The target is a DUF5678 domain-containing protein from an uncultured Desulfobacterium species, or possibly one domain of it: MAEQATEVQKARERLLENRKWVDANIEDIQKQYKDKWLLVHDKKIIESGAMPAEVKAKIEKKFVDETLLIYVPNIIAKPM

The starting binder is an antibody Fv: VH: QVQLVQSGAEVKKPGASVKLSCKASGFTFNIYAMSWVRQAPGQGLEWMGEIFPKFGVPNYAQKFQGRVTITADTSTSTAYMELSSLRSEDTAVYYCARLMLGGKVIYIPRGFGPFDSWGQGTLVTVSS VL: DIQMTQSPSSLSASVGDKVTITCHASQGIDKDLAWYQQKPGKAPKPLIYAASKLQSGVPSRFSGGGSGADYTLTISSLQPEDFATYYCQQYLFAPNTFGQGTKVEIK

Modelled complex:
Amino acid sequence: MAEQATEVQKARERLLENRKWVDANIEDIQKQYKDKWLLVHDKKIIESGAMPAEVKAKIEKKFVDETLLIYVPNIIAKPM
Amino acid sequence: QVQLVQSGAEVKKPGASVKLSCKASGFTFNIYAMSWVRQAPGQGLEWMGEIFPKFGVPNYAQKFQGRVTITADTSTSTAYMELSSLRSEDTAVYYCARLMLGGKVIYIPRGFGPFDSWGQGTLVTVSS
Amino acid sequence: DIQMTQSPSSLSASVGDKVTITCHASQGIDKDLAWYQQKPGKAPKPLIYAASKLQSGVPSRFSGGGSGADYTLTISSLQPEDFATYYCQQYLFAPNTFGQGTKVEIK
């Protein structure tokens, strides 16, 4: 009956907050980080790089479920 | 015109491996993530994994980790999926699908989709 | 994993009817939801993304809605070519998961 939050659910909520932060700052992020992989945690870009393996390796283990990994493409395509 | 053309049907015995191909045309191949999704007879759709061809980076569903290998050859615009240690429950139609780019950044860990283009499918039958 | 449950599993309707299919996610998915149409022997055809946005070339009789964990696909006036199975898909978190499908049959 009672809804229980799990540690995974709480981490996913923080992940979604980071995603909302990225969306709110998308113009600045796209301007500065074209063709880059980024880590976003605690509403900040904490790492960036050209290749995903190096950037992904910097995710702290205790924050793995709430650290957002994103890729910023150069080309934006929409369905026709 | 965007097209994804897949290799032909396969019949395999349990314990064997299969490697399927998906040749892309009509778009810049290396900047779209490519996924593999399967459908057992009379069943729904199941995502298996993906690759970002530009970076050579695969990501697999946990269920298939250790049995699936997804690769891409940017010189031929072709994605591949290899599934090993085949069992009868691996009998399915296997689709490749292209990730839609919607003008936003690509978020990870997130499911890879939506898909805006699908290959025609490849039937793999696993029987003794 | 996020479970996706569609309702109904199947339905029969007449040409011209309004048809509504629902998709329930086991948790909120922030409108990261797509709909596909699949006819026998064919690959899925993209219909809707981001819960409510039509894919290119999709007739305007198709629409999508919802938020949080509950989403709908509506066909405002069913046509003979709309006989198919429809799938929802969440793409918020890996692994991508699909609903079990809703088969729409024309009476």

Binder residues carry H: or L: for the heavy or light chain, target residues have no prefix, and numbering is sequential along each chain. All structures and changes in binding come from computation, not experiment.

The site spans strands and neighbouring helices. In CDR-H3, H:Ile106 and H:Ile108 form backbone hydrogen bonds with strand residues Tyr71 and Leu69, while H:Tyr107 lies against Arg19, Val22, Leu68 and Ile70. CDR-H2 sets H:Phe52 and H:Phe55 against Trp37 and Tyr71, and H:Lys54 pairs with Asp35. The light chain meets the helix bearing Arg12, Leu15, Leu16 and Arg19.

The first mutant, H:I31L/H:Y32H, leaves predicted binding unchanged. In CDR-H1, leucine gives up the isoleucine's contact with Ile75, and position 32 has no stable contact either way. New interactions elsewhere, including a hydrogen bond from H:Lys54 to Tyr71, may compensate. The starting design is kept.

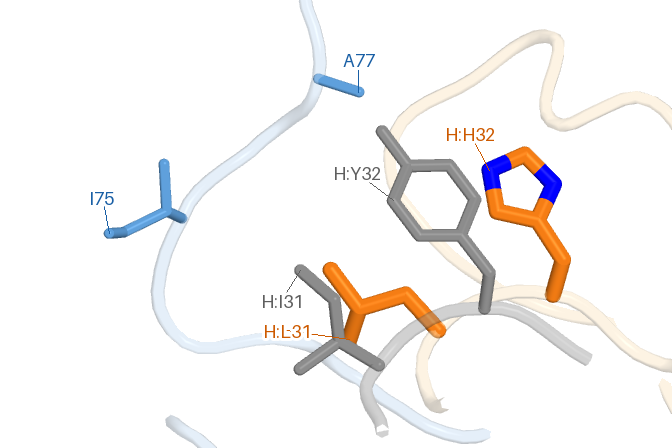
H:I31L/H:Y32H near Ile75 and Ala77, with old side chains gray, new ones orange and target residues blue. Dashes in these pictures mark polar contacts in a single prediction; the description keeps to bonds found in a majority of the models.

H:I108Y/L:F93Y also has about the same predicted affinity and is set aside. H:Tyr108 touches Trp37 and Leu69 as the isoleucine does and preserves the backbone bond, so a ring appears to fit here. In CDR-L3, L:Tyr93 keeps Arg12 but loses Leu15.

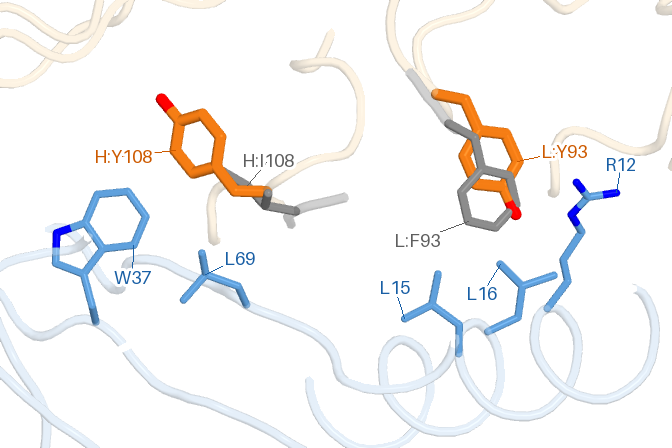
H:I108Y/L:F93Y with Arg12, Leu15, Trp37 and Leu69.

With H:F52I/H:Y107H, predicted binding is essentially unchanged. H:Ile52 only grazes Trp37, and H:His107 trades the tyrosine's packing and its hydrogen bond to Asp23 for faint contact with Leu69 and Ile70. The contacts do not explain why these losses are tolerated. Neither mutation is retained.

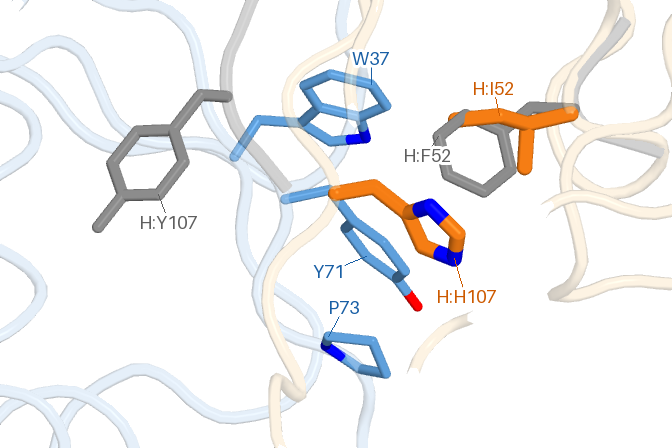
H:F52I/H:Y107H near Trp37, Tyr71 and Pro73, with the old binder overlaid on the new pose.

H:F52K/H:K54R/H:F55V is expected to reduce affinity. It removes both CDR-H2 rings that cover Trp37 and Tyr71, although arginine could in principle still pair with Asp35. The mutant cannot be placed reliably, so lost aromatic packing is only a plausible cause.

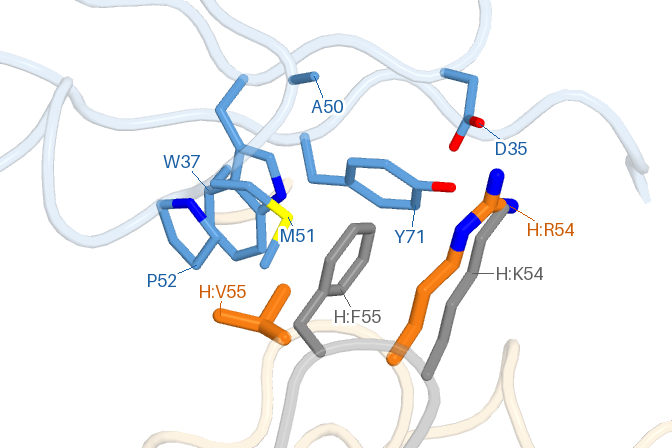
H:K54R/H:F55V overlaid on the earlier pose, near Asp35, Trp37, Pro52 and Tyr71.

H:V105K/H:I108Y is a better predicted binder and becomes the best design so far. The pose shifts, and CDR-H3 appears to slide by one residue. H:Lys105 touches Ile76, leaving the valine's place on Ile26 and Ile70 to H:Ile106. H:Tyr107 moves onto Trp37 and takes over the backbone bond with Tyr71. H:Tyr108 leaves Trp37 and Leu69 for Arg19, Leu68 and Ile70, and hydrogen bonds to Asp23.

H:I108Y produces no such shift when paired with L:F93Y. Perhaps lysine, whose charge suits a hydrophobic patch poorly, encourages the slide, while the new tyrosine fills the place its neighbour vacates.

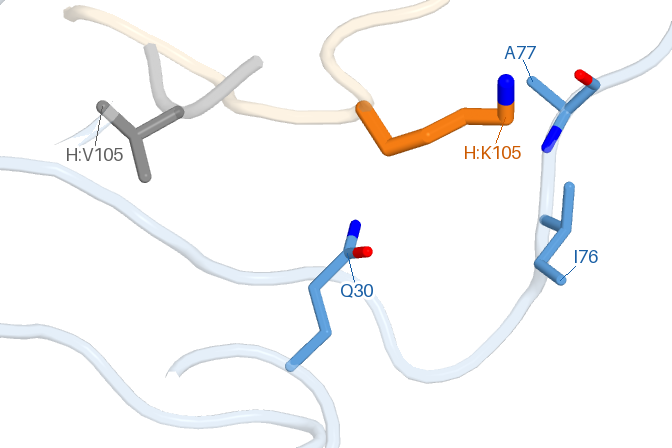
H:V105K near Gln30, Ile76 and Ala77, with the old binder overlaid on the new pose.

On this new background, predicted affinity decreases with H:F55M/H:Y107M. Flexible methionines replace rings that both rest on Trp37 and Tyr71. No dependable pose emerges, but hydrophobic character alone may be insufficient on this aromatic surface.

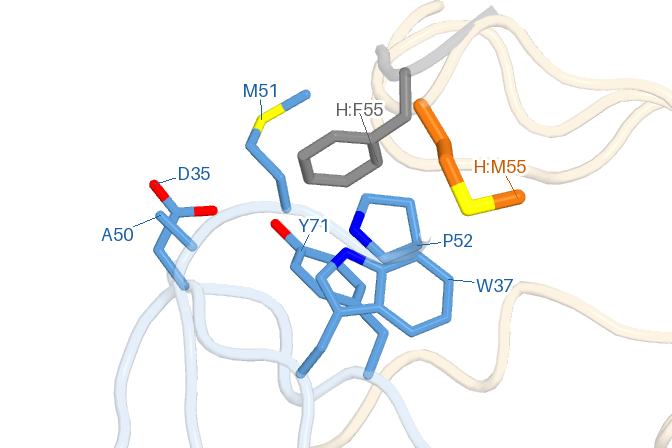
H:F55M overlaid on the earlier pose, beside Trp37, Met51, Pro52 and Tyr71.

H:V57T/L:D30W makes no appreciable difference to predicted binding and is not adopted. Threonine skims Pro52 just as the similarly sized valine does. In CDR-L1, tryptophan contacts Leu16 like the aspartate before it, and its extra bulk finds no new partner.

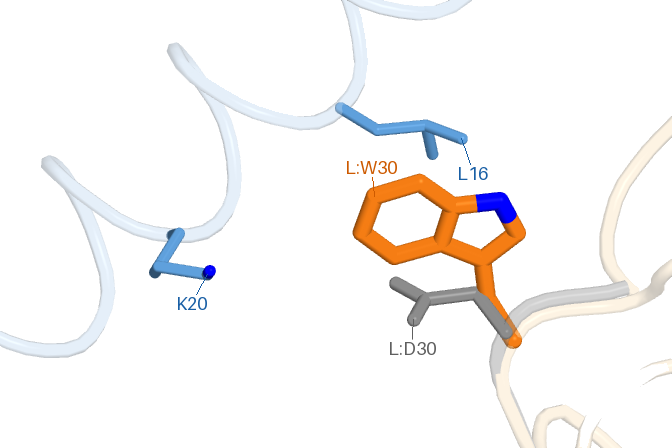
L:D30W beside Leu16 and Lys20.

H:F52G/H:K104L/L:L92F is a poorer predicted binder. Glycine removes a ring from Trp37 and Tyr71, leucine cannot reproduce the salt bridge from H:Lys104 to Asp23, and phenylalanine enlarges a residue that only brushes Leu16 and Arg19. Without a trustworthy pose or separate mutants, the cost cannot be assigned.

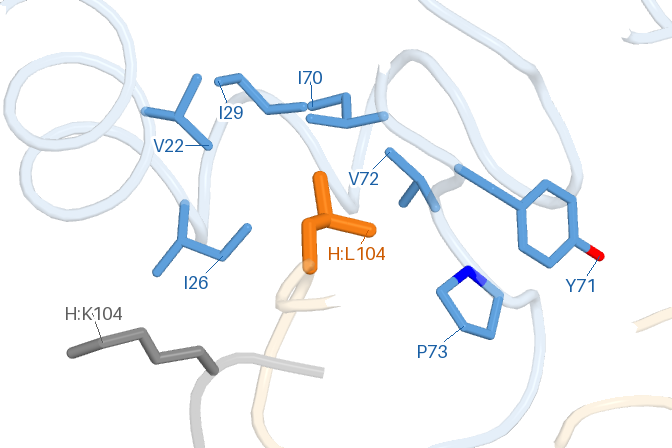
H:K104L overlaid on the earlier pose, near Val22, Ile26, Ile70 and Val72.

Predicted affinity decreases sharply for H:K54Y/H:G102S/L:D32G. The mutations remove the charges that pair H:Lys54 with Asp35 and L:Asp32 with Arg19, while H:Gly102 has only marginal contact with Ala77. Lost salt bridges are a reasonable explanation, though the mutant's own pose is uncertain.

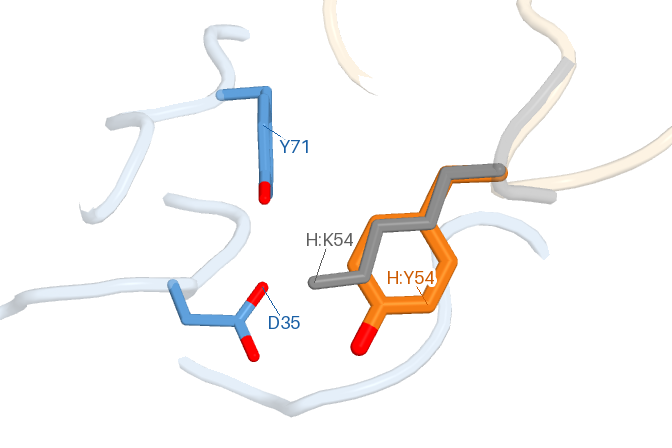
H:K54Y overlaid on the earlier pose, beside Asp35 and Tyr71.

H:F55Y/H:Y107H is expected to reduce affinity greatly, and gives no reliable pose. Both positions remain aromatic, but one adds a hydroxyl near Trp37, Met51 and Pro52, and the other offers Trp37 and Tyr71 a smaller, more polar ring. The earlier tolerance of H:Y107H need not carry over, because position 107 now faces a different surface.

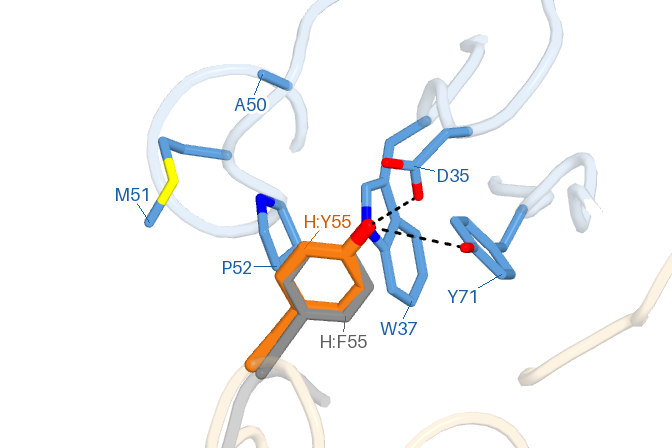
H:F55Y with Trp37, Met51, Pro52 and Tyr71.

Predicted binding is reduced with H:K54W/H:V57M/L:D30W, whose placement is also unresolved. Since L:D30W is tolerated alongside H:V57T, suspicion falls on the lost salt bridge to Asp35 or the longer side chain near Pro52.

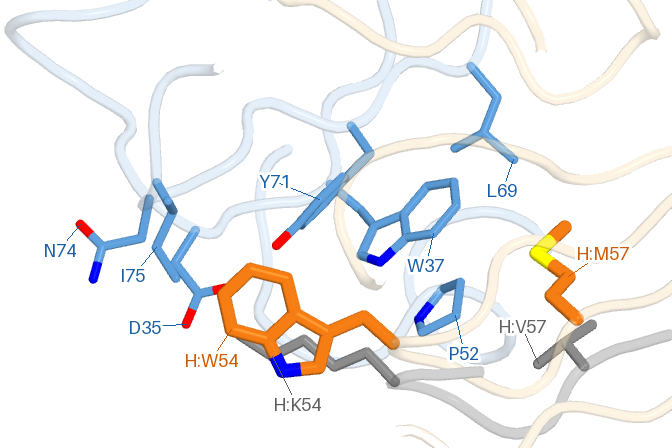
H:K54W/H:V57M with Asp35, Trp37, Pro52 and Tyr71.

H:P109A/L:L92A is expected to enhance affinity, and both mutations are carried forward. H:Pro109 rests on Trp37 and Leu69, but proline has no backbone NH to donate. Alanine has one, and it forms a backbone hydrogen bond with Leu69 while giving up Trp37. L:Ala92 replaces the leucine's glancing contacts with a backbone hydrogen bond to Arg19. Elsewhere, H:Val57 settles against Pro52 and L:Ile2 against Arg12. Either mutation may help, apparently by letting the main chain engage the target.

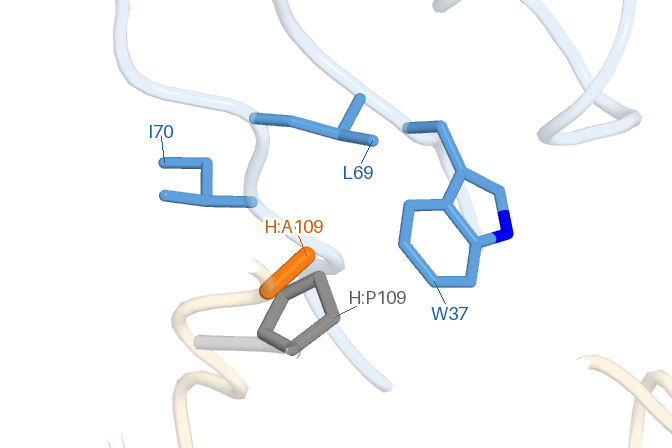
H:P109A beside Trp37, Leu69 and Ile70.

Predicted affinity increases again with H:P58T/H:G103S/H:Y108F, now the best design so far. H:Phe108 loses the hydrogen bond to Asp23 but keeps Arg19, Leu68 and Ile70 and adds Val22, suggesting that this largely nonpolar pocket does not need the hydroxyl. H:Lys54 gains packing against Tyr71, H:Val57 against Trp37 and H:Lys104 against Ile26. Heavy-chain positions 58 and 103 have no stable target contact before or after, but they could contribute through loop shape.

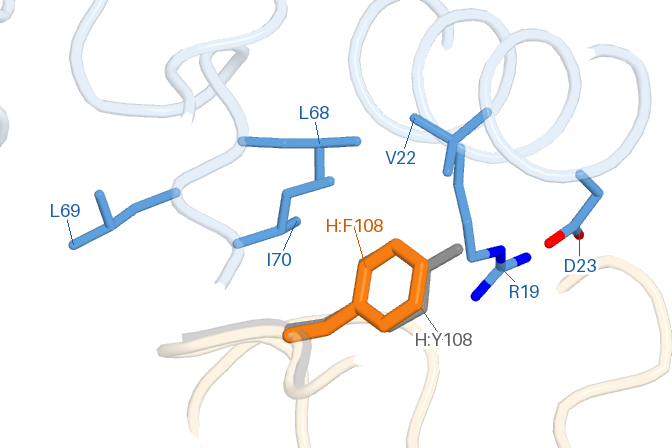
H:Y108F among Arg19, Val22, Asp23, Leu68 and Ile70.

H:F52L/H:V57L lowers predicted affinity. Both leucines reach Trp37, but position 52 loses Tyr71 and position 57 loses Pro52. H:Lys54 also stops packing against Tyr71. CDR-H2 seems to fit less closely, and a new backbone hydrogen bond from H:Lys104 to Gln30 does not make up the difference.

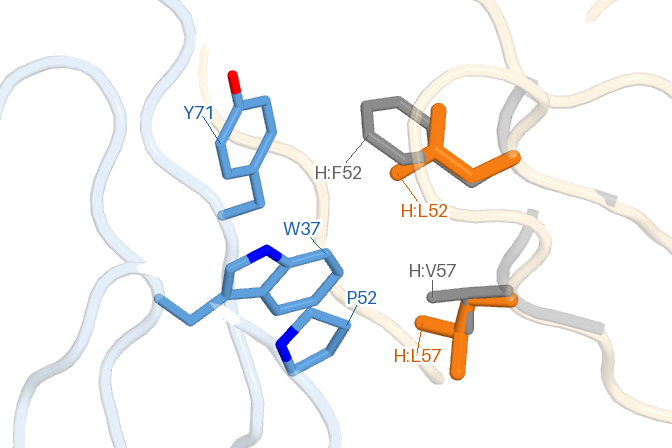
H:F52L/H:V57L with Trp37, Pro52 and Tyr71.

H:Y107N/H:F108Y is a much poorer predicted binder. The pose shifts, and H:Asn107 meets Gln30 instead of Trp37 and Tyr71, abandoning the backbone pairing. H:Tyr108 regains the bond to Asp23 and touches Val22 and Ile26, but leaves Arg19, Leu68 and Ile70. H:Arg110 also approaches Arg19, where like charges may repel.

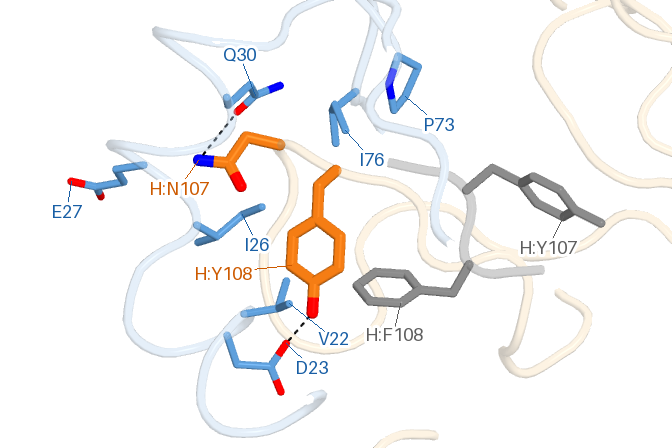
H:Y107N/H:F108Y near Val22, Asp23, Ile26 and Gln30, with the old binder overlaid on the new pose.

For H:V57L/H:Y107N, predicted binding is reduced. Here H:Leu57 keeps both Trp37 and Pro52. H:Asn107 retains its contact and backbone bond with Tyr71 but no longer reaches Trp37, which points to the missing ring, although H:Lys54, H:Lys105 and H:Phe108 also lose some packing.

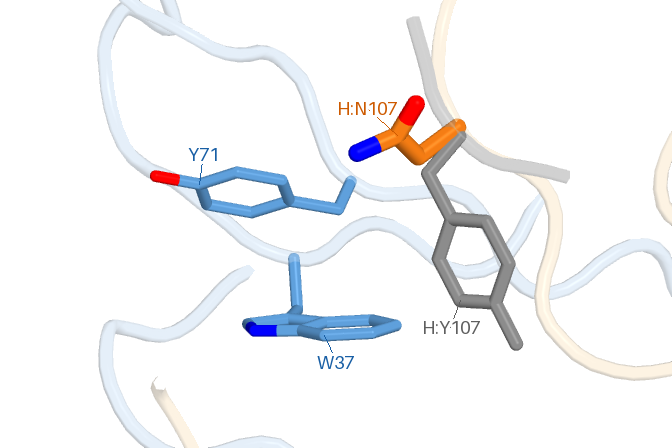
H:Y107N beside Trp37 and Tyr71.

A large drop in predicted affinity follows H:G102R/H:Y107N/H:F108Y. Where glycine has no stable contact, H:Arg102 forms a salt bridge with Asp23 but also lies against the positive Arg19. H:Asn107 keeps only its backbone bond, and H:Tyr108 loses Val22. The added salt bridge seems a poor exchange for this packing.

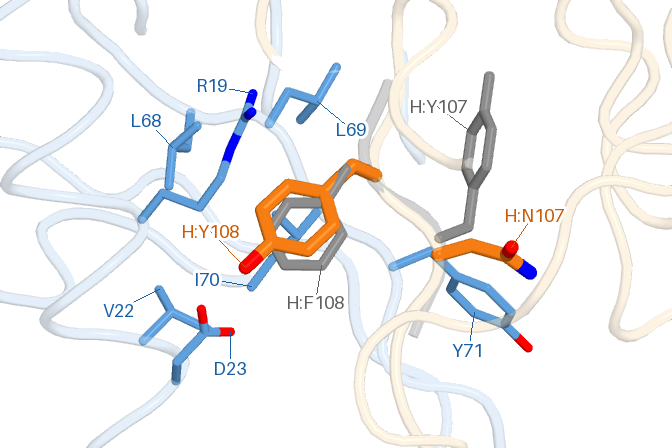
H:Y107N/H:F108Y with Arg19, Val22, Leu68, Ile70 and Tyr71.

H:Y107N/L:N96V is likewise expected to reduce affinity substantially. H:Asn107 loses Trp37 and Tyr71 and merely grazes Ile70, while light-chain position 96 has no stable target contact with either side chain. H:Y107N is never tested alone, but every mutant carrying it fares worse and loses that position's contact with Trp37.

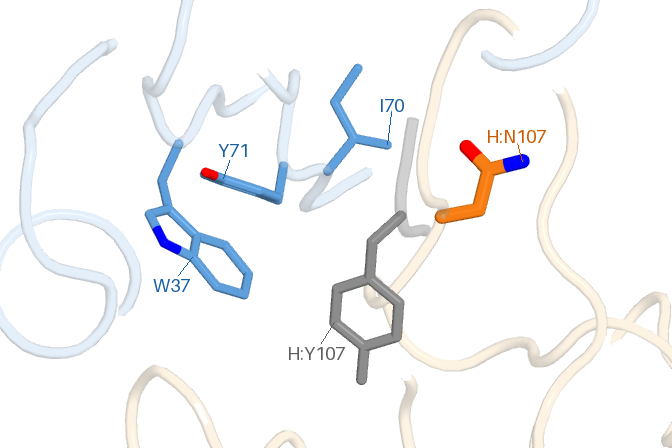
H:Y107N near Trp37, Ile70 and Tyr71.

The best design overall is H:P58T/H:G103S/H:V105K/H:I108F/H:P109A/L:L92A, a far better predicted binder than the start, with an interface modelled at moderate confidence: VH: QVQLVQSGAEVKKPGASVKLSCKASGFTFNIYAMSWVRQAPGQGLEWMGEIFPKFGVTNYAQKFQGRVTITADTSTSTAYMELSSLRSEDTAVYYCARLMLGSKKIYFARGFGPFDSWGQGTLVTVSS VL: DIQMTQSPSSLSASVGDKVTITCHASQGIDKDLAWYQQKPGKAPKPLIYAASKLQSGVPSRFSGGGSGADYTLTISSLQPEDFATYYCQQYAFAPNTFGQGTKVEIK

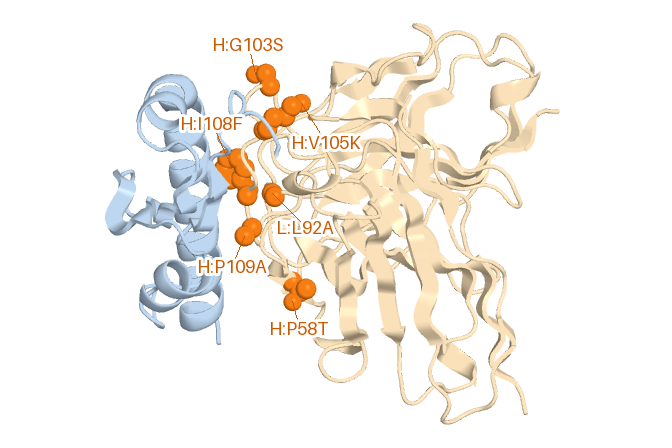
The whole final complex, with the target pale blue, the binder pale orange and side chains that differ from the start as orange spheres.

Against this target, the predictions favor a CDR-H3 that pairs its backbone with Leu69 and Tyr71 and places hydrophobic side chains on both sides of that strand. H:Ile106 covers Ile26, Ile70 and Val72, H:Tyr107 lays a large ring on Trp37 and Tyr71, and H:Phe108 fills the pocket between helix and strand. H:Lys105 accompanies this alignment, and H:Ala109 allows a backbone bond that proline lacks. These gains arise from combined mutations, so individual contributions remain inferred.

Around that core, the predictions favor phenylalanines at heavy-chain positions 52 and 55 and a compact residue at 57. Complementary charges line the edge, with H:Lys54 facing Asp35, H:Lys104 facing Glu27, L:Asp30 facing Lys20 and L:Asp32 facing Arg19, while L:Phe93 covers Arg12, Leu15 and Leu16. The changes to avoid, judging from the combinations tried, are replacing H:Phe55, replacing H:Tyr107 once it faces Trp37, removing those edge charges, and bringing a positive side chain close to Arg19.